# An antibody Fv against a DUF3303 protein

Carboxylates are costly to take out of water unless they find polar partners, whereas nonpolar side chains favor burial. This site, on a DUF3303 domain-containing protein from a Chloroflexota bacterium, presented both: an aspartate-bearing loop beside partly hydrophobic helices.

Target sequence: MLFHITHRHNWETCPLNSDDPAGQVGDMKAVVEGNDQVTVLGSWMDAPAHKGYMIIEADNAAAIMTLCMPLVALGEMEVVPVSEFGEISDAALAAISGQ

Starting Fv: VH: QVQLTESGPGLVAPSQSLSITCTVSGFSLSLYAVHWVRQPPGKGLEWLVVIRHDDGKVYNSALKSRLSISKDNSKSQVFLKMNSLQTDDTAMYYCARLSGFVYWGQGTTLTVSS VL: DIELTQSPATLSVTPGDSVSLSCRASQSINGNLHWYQQKSHESPRLLIKYVLVLDSGIPSRFSGSGSGTDFTLSINSVETEDFGMYFCQQSFSKRRTFGGGTKLEIK

Here is the predicted structure of the unmutated complex.
């Protein structure tokens, strides 16, 4: 199952403004690497806005929270289930045609 | 591989000063903070001080007047000094990197005794 | 400074029992809580970062939970190598603190 994640922090909690930037960046890199339960398909930063975006694959919300706790500790996180456009469009066309 | 190794005097008399060196390898002191933590025999862990990548320092509030910390990035060494030692300063002293991946030294024992 | 209170101070169990160790913070620490194990004559070993994140190589019988000020380390089916001291540590404040520790010992 695919999820879109938006995470944000602020200037006070930004890893680059912390007491140990290299260490906090290391914690963020571990999130981006994923684990056995969560595959990170892509990760992007809007650094001026203190926002980041990920596309991940996971089976349950608990696994997502476990991987992403270092991001939650900095600020806010939104998790939205998503599907590939082709899967949604194919399902929609099938539903329309089936009665 | 990341390593931290403490070296110190072992035995020191009361009222004297402690000097302990932490030698690190596998990471740069210009990028990572190093912490000092002590553990009295049979007791818990007490955080003492951190020296940051930018040479910033944060001290345990109860011990601040007796502690100083410095480093030499080119030698990969961190130096801890504690003044006015008493017998209750007897402990195992560790240096550690507590961010990114976590690494502890093996510790060095300090005994404060006459 | 942020105080961390661990309970119980000692927990006596038989291998195979499941146990929970408590850590309570004097203020909210936003999930900046970490758990360490220390066996006799060894340096501390990280078990869990940020309440939930198991460190590499740590067995899945270890897990963490909690939020705000109340945190728990759980060990499902204690093994003989698990006996020793357990410490919580917070990184919310620049001045780090450790809990007083819980000793897990064989009954």
């Amino acid at each position: 199952m695919l999820f879109h994640i938006t995470h944000r922090h602020n200037w006070e909690t930004c890893p680059l403004n912390s007491d140990d930037p290299a260490g906090q960046v290391g914690d963020m890199k571990a999130v981006v690497e994923g684990n056995d339960q969560v595959t990170v398909l892509g990760s992007w930063m809007d650094a001026p806005a203190h926002k980041g975006y990920m596309i991940i694959e996971a089976d349950n919300a608990a696994a997502i929270m476990t991987l992403c706790m270092p991001l939650v500790a900095l600020g806010e996180m939104e998790v939205v289930p998503v599907s590939e456009f082709g899967e949604i469009s194919d399902a929609a066309l099938a539903a329309i045609s089936g009665q | 591989q990341v390593q931290l190794t403490e070296s110190g005097p072992g035995l020191v008399a009361p009222s004297q000063s402690l000097s302990i060196t932490c030698t690190v390898s596998g990471f740069s002191l210009s990028l990572y903070a190093v912490h000092w933590v002590r553990q009295p025999p049979g007791k818990g862990l007490e955080w003492l001080v951190v020296i940051r990548h930018d040479d910033g320092k944060v001290y345990n509030s109860a011990l601040k007047s007796r502690l100083s910390i410095s480093k030499d990035n080119s030698k990969s060494q961190v130096f801890l000094k504690m003044n006015s030692l008493q017998t209750d300063d007897t402990a195992m002293y560790y240096c550690a990197r507590l961010s990114g991946f976590v690494y502890w030294g093996q510790g060095t024992t300090l005994t404060v005794s006459s | 400074d942020i105080e961390l209170t661990q309970s119980p101070a000692t927990l006596s169990v038989t291998p195979g029992d499941s146990v929970s160790l408590s850590c309570r913070a004097s203020q909210s620490i936003n999930g900046n809580l970490h758990w360490y194990q220390q066996k006799s004559h060894e340096s501390p070993r990280l078990l869990i970062k940020y309440v939930l994140v198991l460190d590499s190589g740590i067995p899945s019988r270890f897990s963490g939970s909690g939020s705000g000020t109340d945190f728990t380390l759980s060990i499902n089916s204690v093994e003989t190598e698990d006996f020793g001291m357990y410490f919580c540590q917070q990184s919310f404040s620049k001045r780090r603190t450790f809990g007083g520790g819980t000793k897990l010992e064989i009954k």

All structures and changes in binding came from computation, not from measurement. H: and L: mark the binder's heavy and light chains, and unprefixed residues belong to the target. Numbering is sequential along each chain, not an antibody scheme. Each design was made from, and compared with, the template, meaning the best design up to that point.

## The light chain and the target helices

Design 1 changed Y to L at position L:50 and K to T at position L:94. The tyrosine had hydrogen-bonded to D27 and lain against M69, P70 and A73, while the lysine touched D19. The pair was predicted to impair binding severely, and no reliable pose emerged. Leucine cannot hydrogen-bond to D27, a plausible cost, though the edits were not separated.

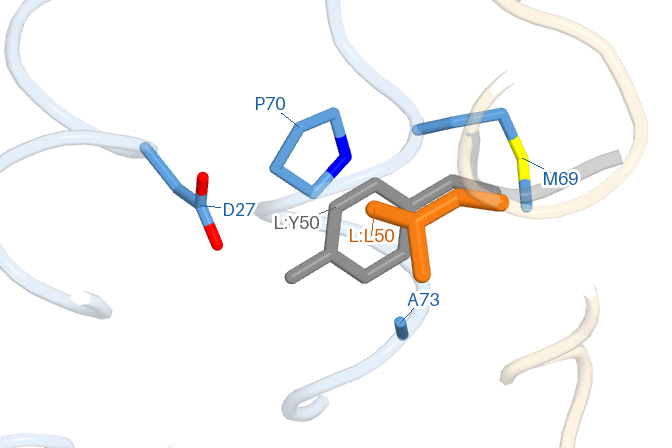
Y to L at position L:50 near D27, M69, P70 and A73, with the old side chain gray, the new one orange and target residues blue. In every panel, a dashed line is a polar contact in that particular model; a bond that most other predictions lack is treated as absent in the text.

In design 2, K to N at position L:49 accompanied V to F at position L:51. These residues had formed a salt bridge with D27 and rested on M69, respectively. Together the edits were predicted to be very harmful, leaving the binder's placement uncertain. Lost charge pairing or crowding at M69 could have been responsible.

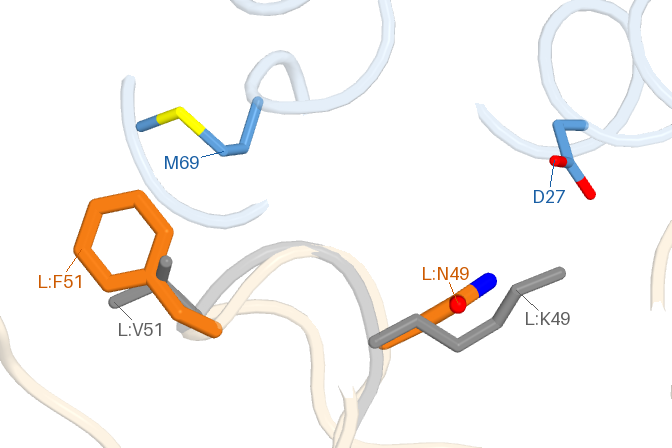
K to N at position L:49 and V to F at position L:51, with D27 and M69.

Design 3 combined R to H at position H:52, which had a salt bridge to D19, with Y to W at position L:50, the partner of D27 and the M69 patch. Binding was predicted to be greatly impaired, and the complex could not be modelled dependably. Histidine is shorter than arginine and mostly neutral, while tryptophan lacks tyrosine's hydroxyl, so both aspartates may have lost partners.

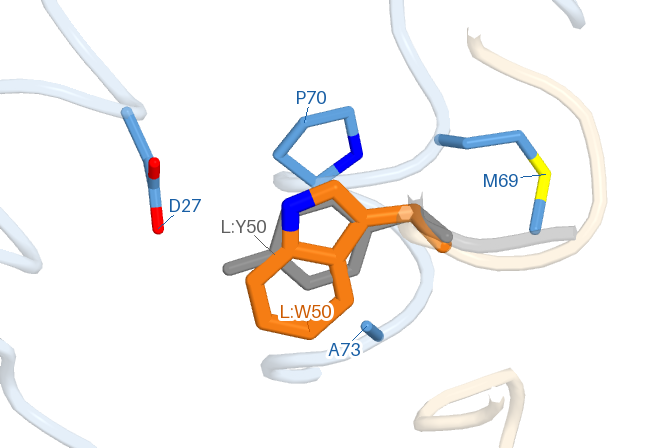
Y to W at position L:50, beside D27, M69, P70 and A73.

## Around the D19–D20 loop

Design 4 carried R to M at position H:52, the arginine paired with D19, and N to D at position L:30, which only grazed A73. The prediction was a large impairment of binding, without a trustworthy pose. Methionine offers length but no charge, and the added aspartate may have been unwelcome near an acidic site.

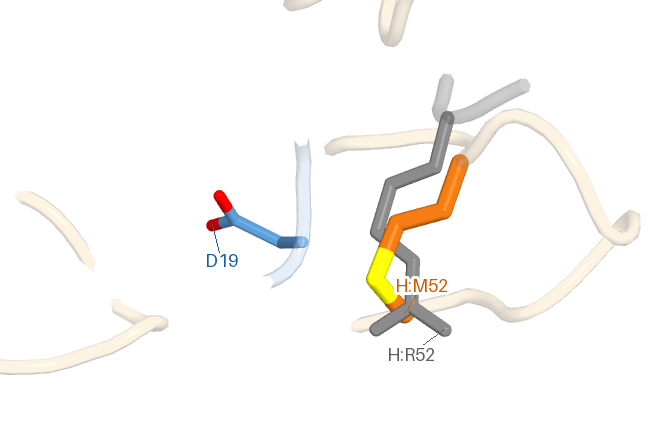
R to M at position H:52, next to D19.

Design 5 made one edit, H to W at position H:53, where histidine had hydrogen-bonded to the D19 backbone and touched P21. It was predicted to improve binding and became the template. Tryptophan lay against D19 and P21, hydrogen-bonded to the S18 backbone, and made a main-chain bond with D19. H:Y32 also reached D20, and H:A33 reached D19, suggesting a closer fit around the loop.

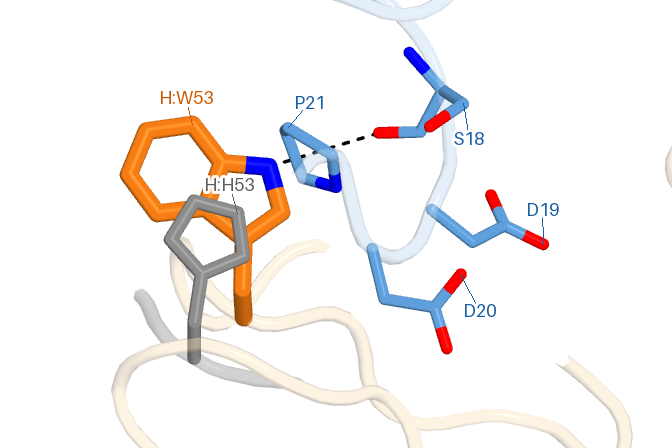
H to W at position H:53, with S18, D19, D20 and P21.

Design 6 paired A to N at position H:33 with L to I at position L:52. The alanine had nestled against D19 and D20, its backbone bonding to D20, and the leucine had covered M65, T66 and M69. These edits were predicted to be highly harmful, and no credible pose was found. Either extra bulk at the loop or a differently branched side chain on the helix might have spoiled the fit.

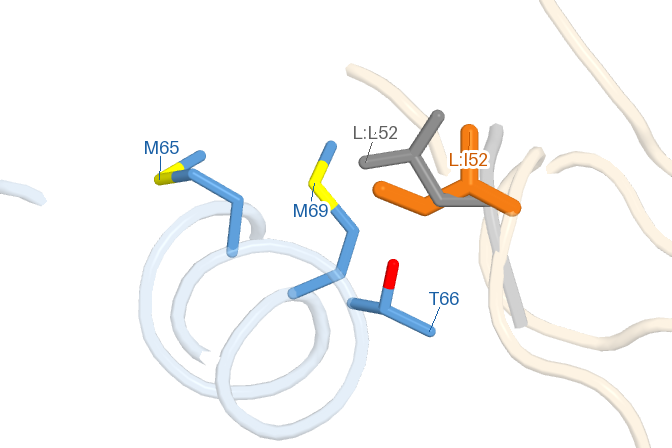
L to I at position L:52, facing M65, T66 and M69.

In design 7, A to Y at position H:33, against D19 and D20, came with R to V at position L:96, which had formed a salt bridge to D19. Binding was predicted to be badly impaired, with the pose unresolved. Tyrosine may have lacked room, and valine could not replace the charge.

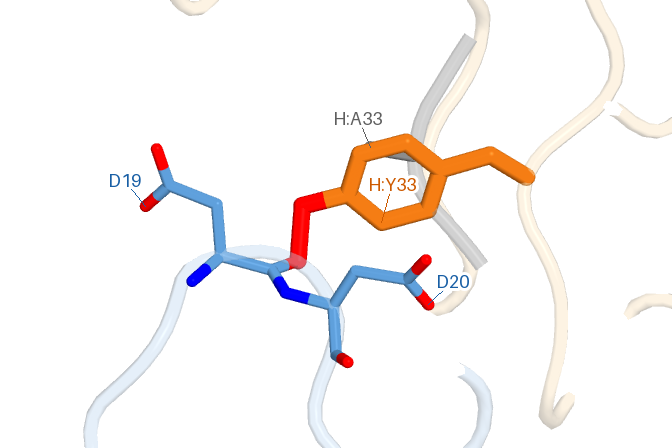
A to Y at position H:33, near D19 and D20.

Design 8 changed R to N at position H:52 and R to K at position L:96. Both arginines had paired with D19, and H:R52 also bonded to the S18 backbone. The combination was predicted to be harmful. Asparagine merely touched D19, the new lysine made no lasting contact, and H:W53 lost its main-chain bond. L:K94 took up a salt bridge to D19 and H:G100 bonded to D27, apparently without making up the loss.

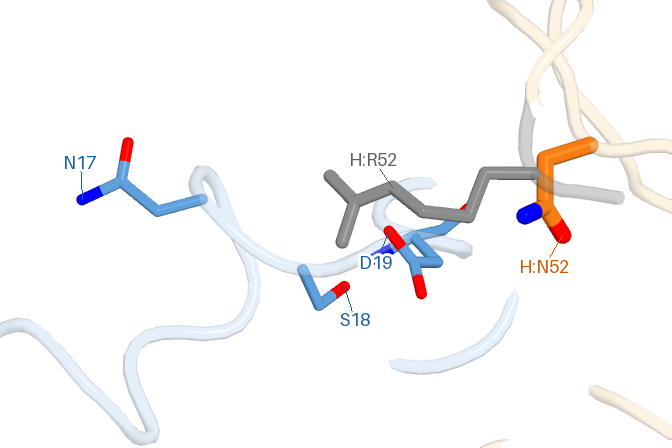
R to N at position H:52, with N17, S18 and D19.

Design 9 introduced R to Y at position H:52, the partner of S18 and D19, and S to L at position H:99, which had hydrogen-bonded to D20. A steep impairment of binding was predicted, and the binder could not be placed with confidence. The likely problem was withdrawing polar support from neighboring carboxylates.

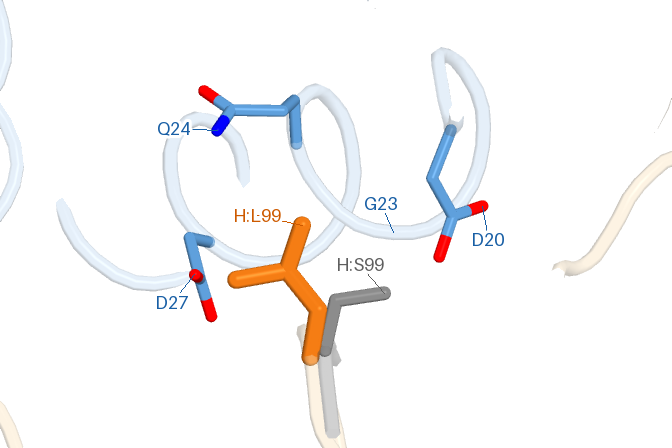
S to L at position H:99, among D20, G23, Q24 and D27.

## The heavy-chain loops and their light-chain neighbors

Design 10 changed F to D at position H:101, a CDR-H3 residue with no persistent target contact. This was predicted to impair binding, so design 5 remained the template. The aspartate made no lasting contact either, leaving the result unexplained by contacts.

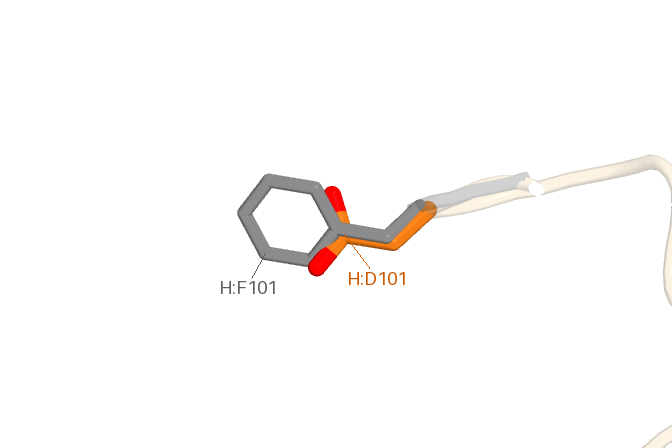
F to D at position H:101, with no target residue close enough to draw.

Design 11 combined Y to I at position H:32 with W to G at position H:53. The tyrosine had touched D20, A22 and G23, and the tryptophan had spanned S18, D19 and P21. The pair was predicted to be helpful, making this the new template. Isoleucine kept only D20, and glycine had no stable contact. However, H:H35 and the H:A33 backbone now hydrogen-bonded to D19, and H:R52 to the N17 backbone, while H:S99 lost its bond to D20. Smaller side chains may have let the loop settle differently, though neither edit could be credited alone.

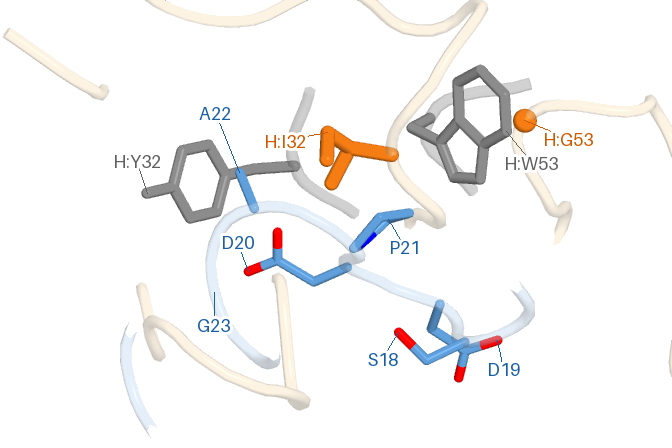
Y to I at position H:32 and W to G at position H:53, along target residues S18 to G23.

Design 12 brought R to N at position H:52, which held N17 and D19, together with G to L at position L:31, which brushed M69 and A73. They were predicted to be strongly harmful and gave no convincing pose. Beyond the loss of charge, leucine may have crowded the helix.

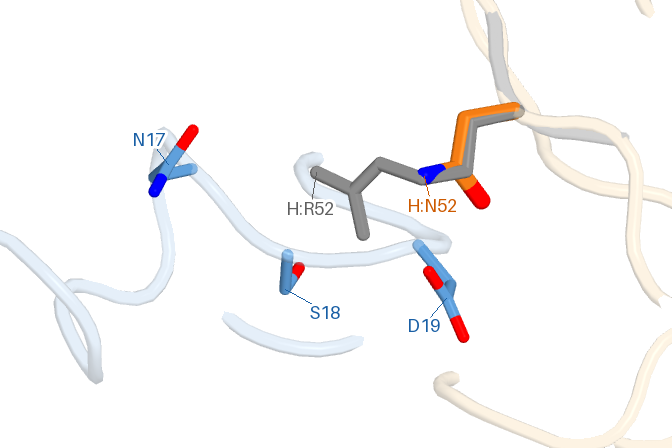
R to N at position H:52 near N17, S18 and D19, with the variant laid onto the earlier pose.

Design 13 changed I to Y at position H:32, which touched D20, and Y to F at position L:50, which now hydrogen-bonded to Q24 and covered M69, P70 and A73. Binding was predicted to be sharply impaired. Phenylalanine kept the nonpolar contacts but met D27 without a hydrogen bond. H:Y32 returned to A22 and G23, H:A33 shifted from D19 to D20, and H:H35 released D19. The missing hydroxyl was a plausible cause, although it was not isolated.

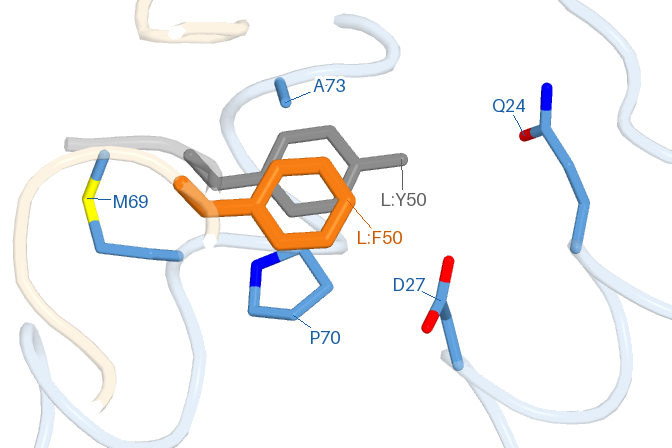
Y to F at position L:50, with Q24, D27, M69, P70 and A73.

Design 14 tested G to H at position H:53, where glycine had no regular target contact. This edit was predicted to be very harmful. Histidine touched P21, but L:Y50 lost its bond to Q24 and L:V53 lost P70. One local gain seemed to disturb the distant light-chain face. Since tryptophan had also outperformed histidine here, size alone was no explanation.

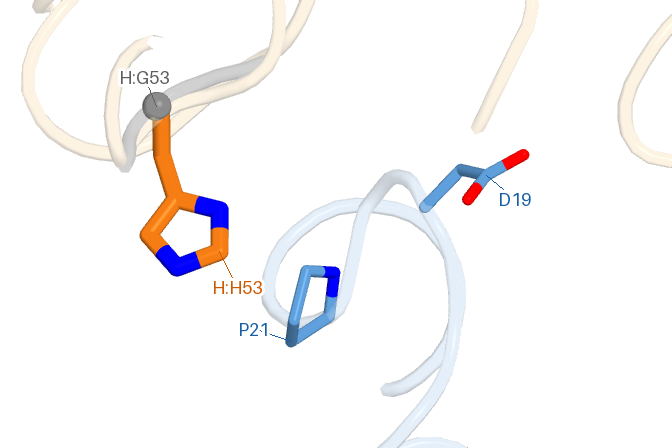
G to H at position H:53 near D19 and P21, with the old binder laid onto the new pose.

In design 15, S to Y at position H:99 joined K to N at position L:49. The serine had hydrogen-bonded to Q24, and the lysine had paired with D27. A major impairment of binding was predicted, with no dependable model of the complex. Crowding in CDR-H3, the lost charge, or both could have explained it.

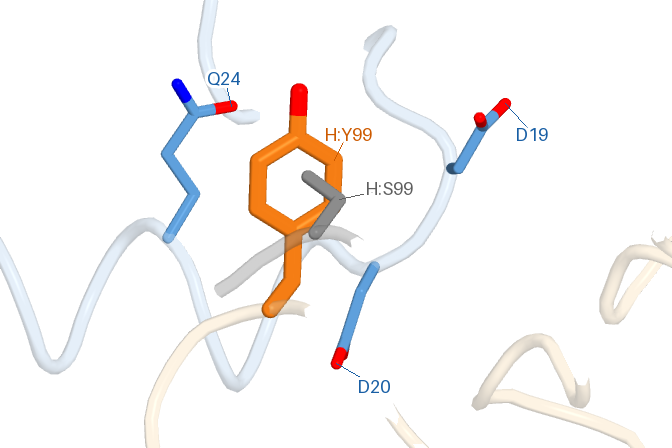
S to Y at position H:99, near D19, D20 and Q24.

Design 16 combined I to Y at position H:32, against D20, with F to D at position H:101, which in this template touched G23 and bonded to D20 through its backbone. The edits were predicted to improve binding, and the design became the template. Tyrosine covered A22 and G23, while aspartate made no sustained contact. H:A33 moved from D19 to D20, H:R52 bonded to the S18 backbone, and H:H35 lost its bond to D19. Each edit had appeared in a poorer design, so context evidently mattered, but the contacts did not explain the gain.

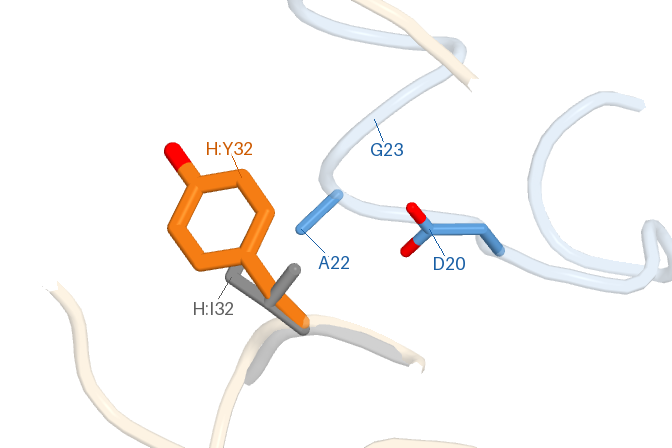
I to Y at position H:32 near D20, A22 and G23, with the old binder laid onto the new pose.

## The flanks of the target loop

Design 17 changed Y to G at position L:50, the partner of D27 and the M69 patch, and K to R at position L:94, which hydrogen-bonded to N17 and touched S18. The pair was predicted to be severely harmful, yielding no reliable pose. Losing the whole ring was probably the larger disturbance, though arginine was not tested alone.

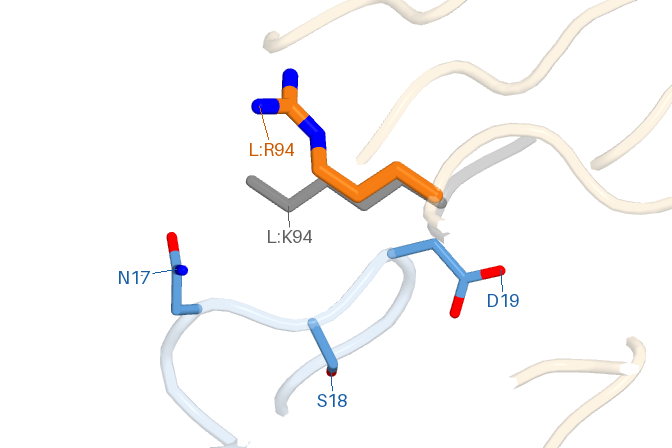
K to R at position L:94 near N17, S18 and D19, with the variant laid onto the earlier pose.

Design 18 carried A to R at position H:33, which sat against D20, and H to G at position H:35, which only skimmed D19. Binding was predicted to be greatly impaired. Arginine formed a salt bridge with D19, glycine made no steady contact, and H:S99 bonded to D20. Yet the H:33 backbone bond to D20 disappeared, H:R52 lost S18 and P21, and H:S99 lost G23. The new charge pair may have come at the expense of fit.

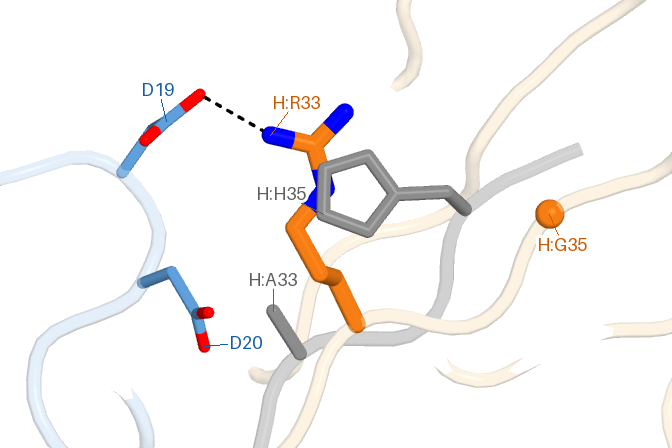
A to R at position H:33 and H to G at position H:35, with D19 and D20.

## The assembled interface

Design 16 was the best overall, with a confidently modelled interface and far better predicted binding than the start. Its net edits were H to G at position H:53 and F to D at position H:101, neither making a steady target contact.

Final Fv: VH: QVQLTESGPGLVAPSQSLSITCTVSGFSLSLYAVHWVRQPPGKGLEWLVVIRGDDGKVYNSALKSRLSISKDNSKSQVFLKMNSLQTDDTAMYYCARLSGDVYWGQGTTLTVSS VL: DIELTQSPATLSVTPGDSVSLSCRASQSINGNLHWYQQKSHESPRLLIKYVLVLDSGIPSRFSGSGSGTDFTLSINSVETEDFGMYFCQQSFSKRRTFGGGTKLEIK

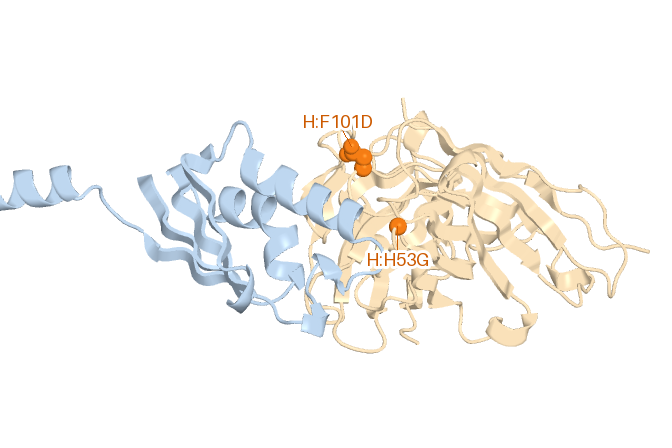
The final complex, with the target pale blue, the binder pale orange and side chains differing from the start as orange spheres.

The predictions favored polar partners for the aspartates and nonpolar cover for the helices. L:R96 paired with D19, while H:R52 lay on D19 and P21 and bonded to the S18 backbone. L:K94 held N17. D27 was met by L:K49, the H:G100 backbone and L:Y50, whose ring also covered M69, P70 and A73. Aliphatic L:V51 and L:L52 completed that patch, and L:N30 and L:N32 bonded to the backbone at its edge.

Near D20 and G23, the predictions favored small H:A33 and H:S99, with H:Y32 alongside and glycine rather than histidine at H:53. They argued against replacing L:Y50 or H:R52, removing the charge at L:49 or L:96, and enlarging H:33 or H:99, though all of that evidence came from paired edits.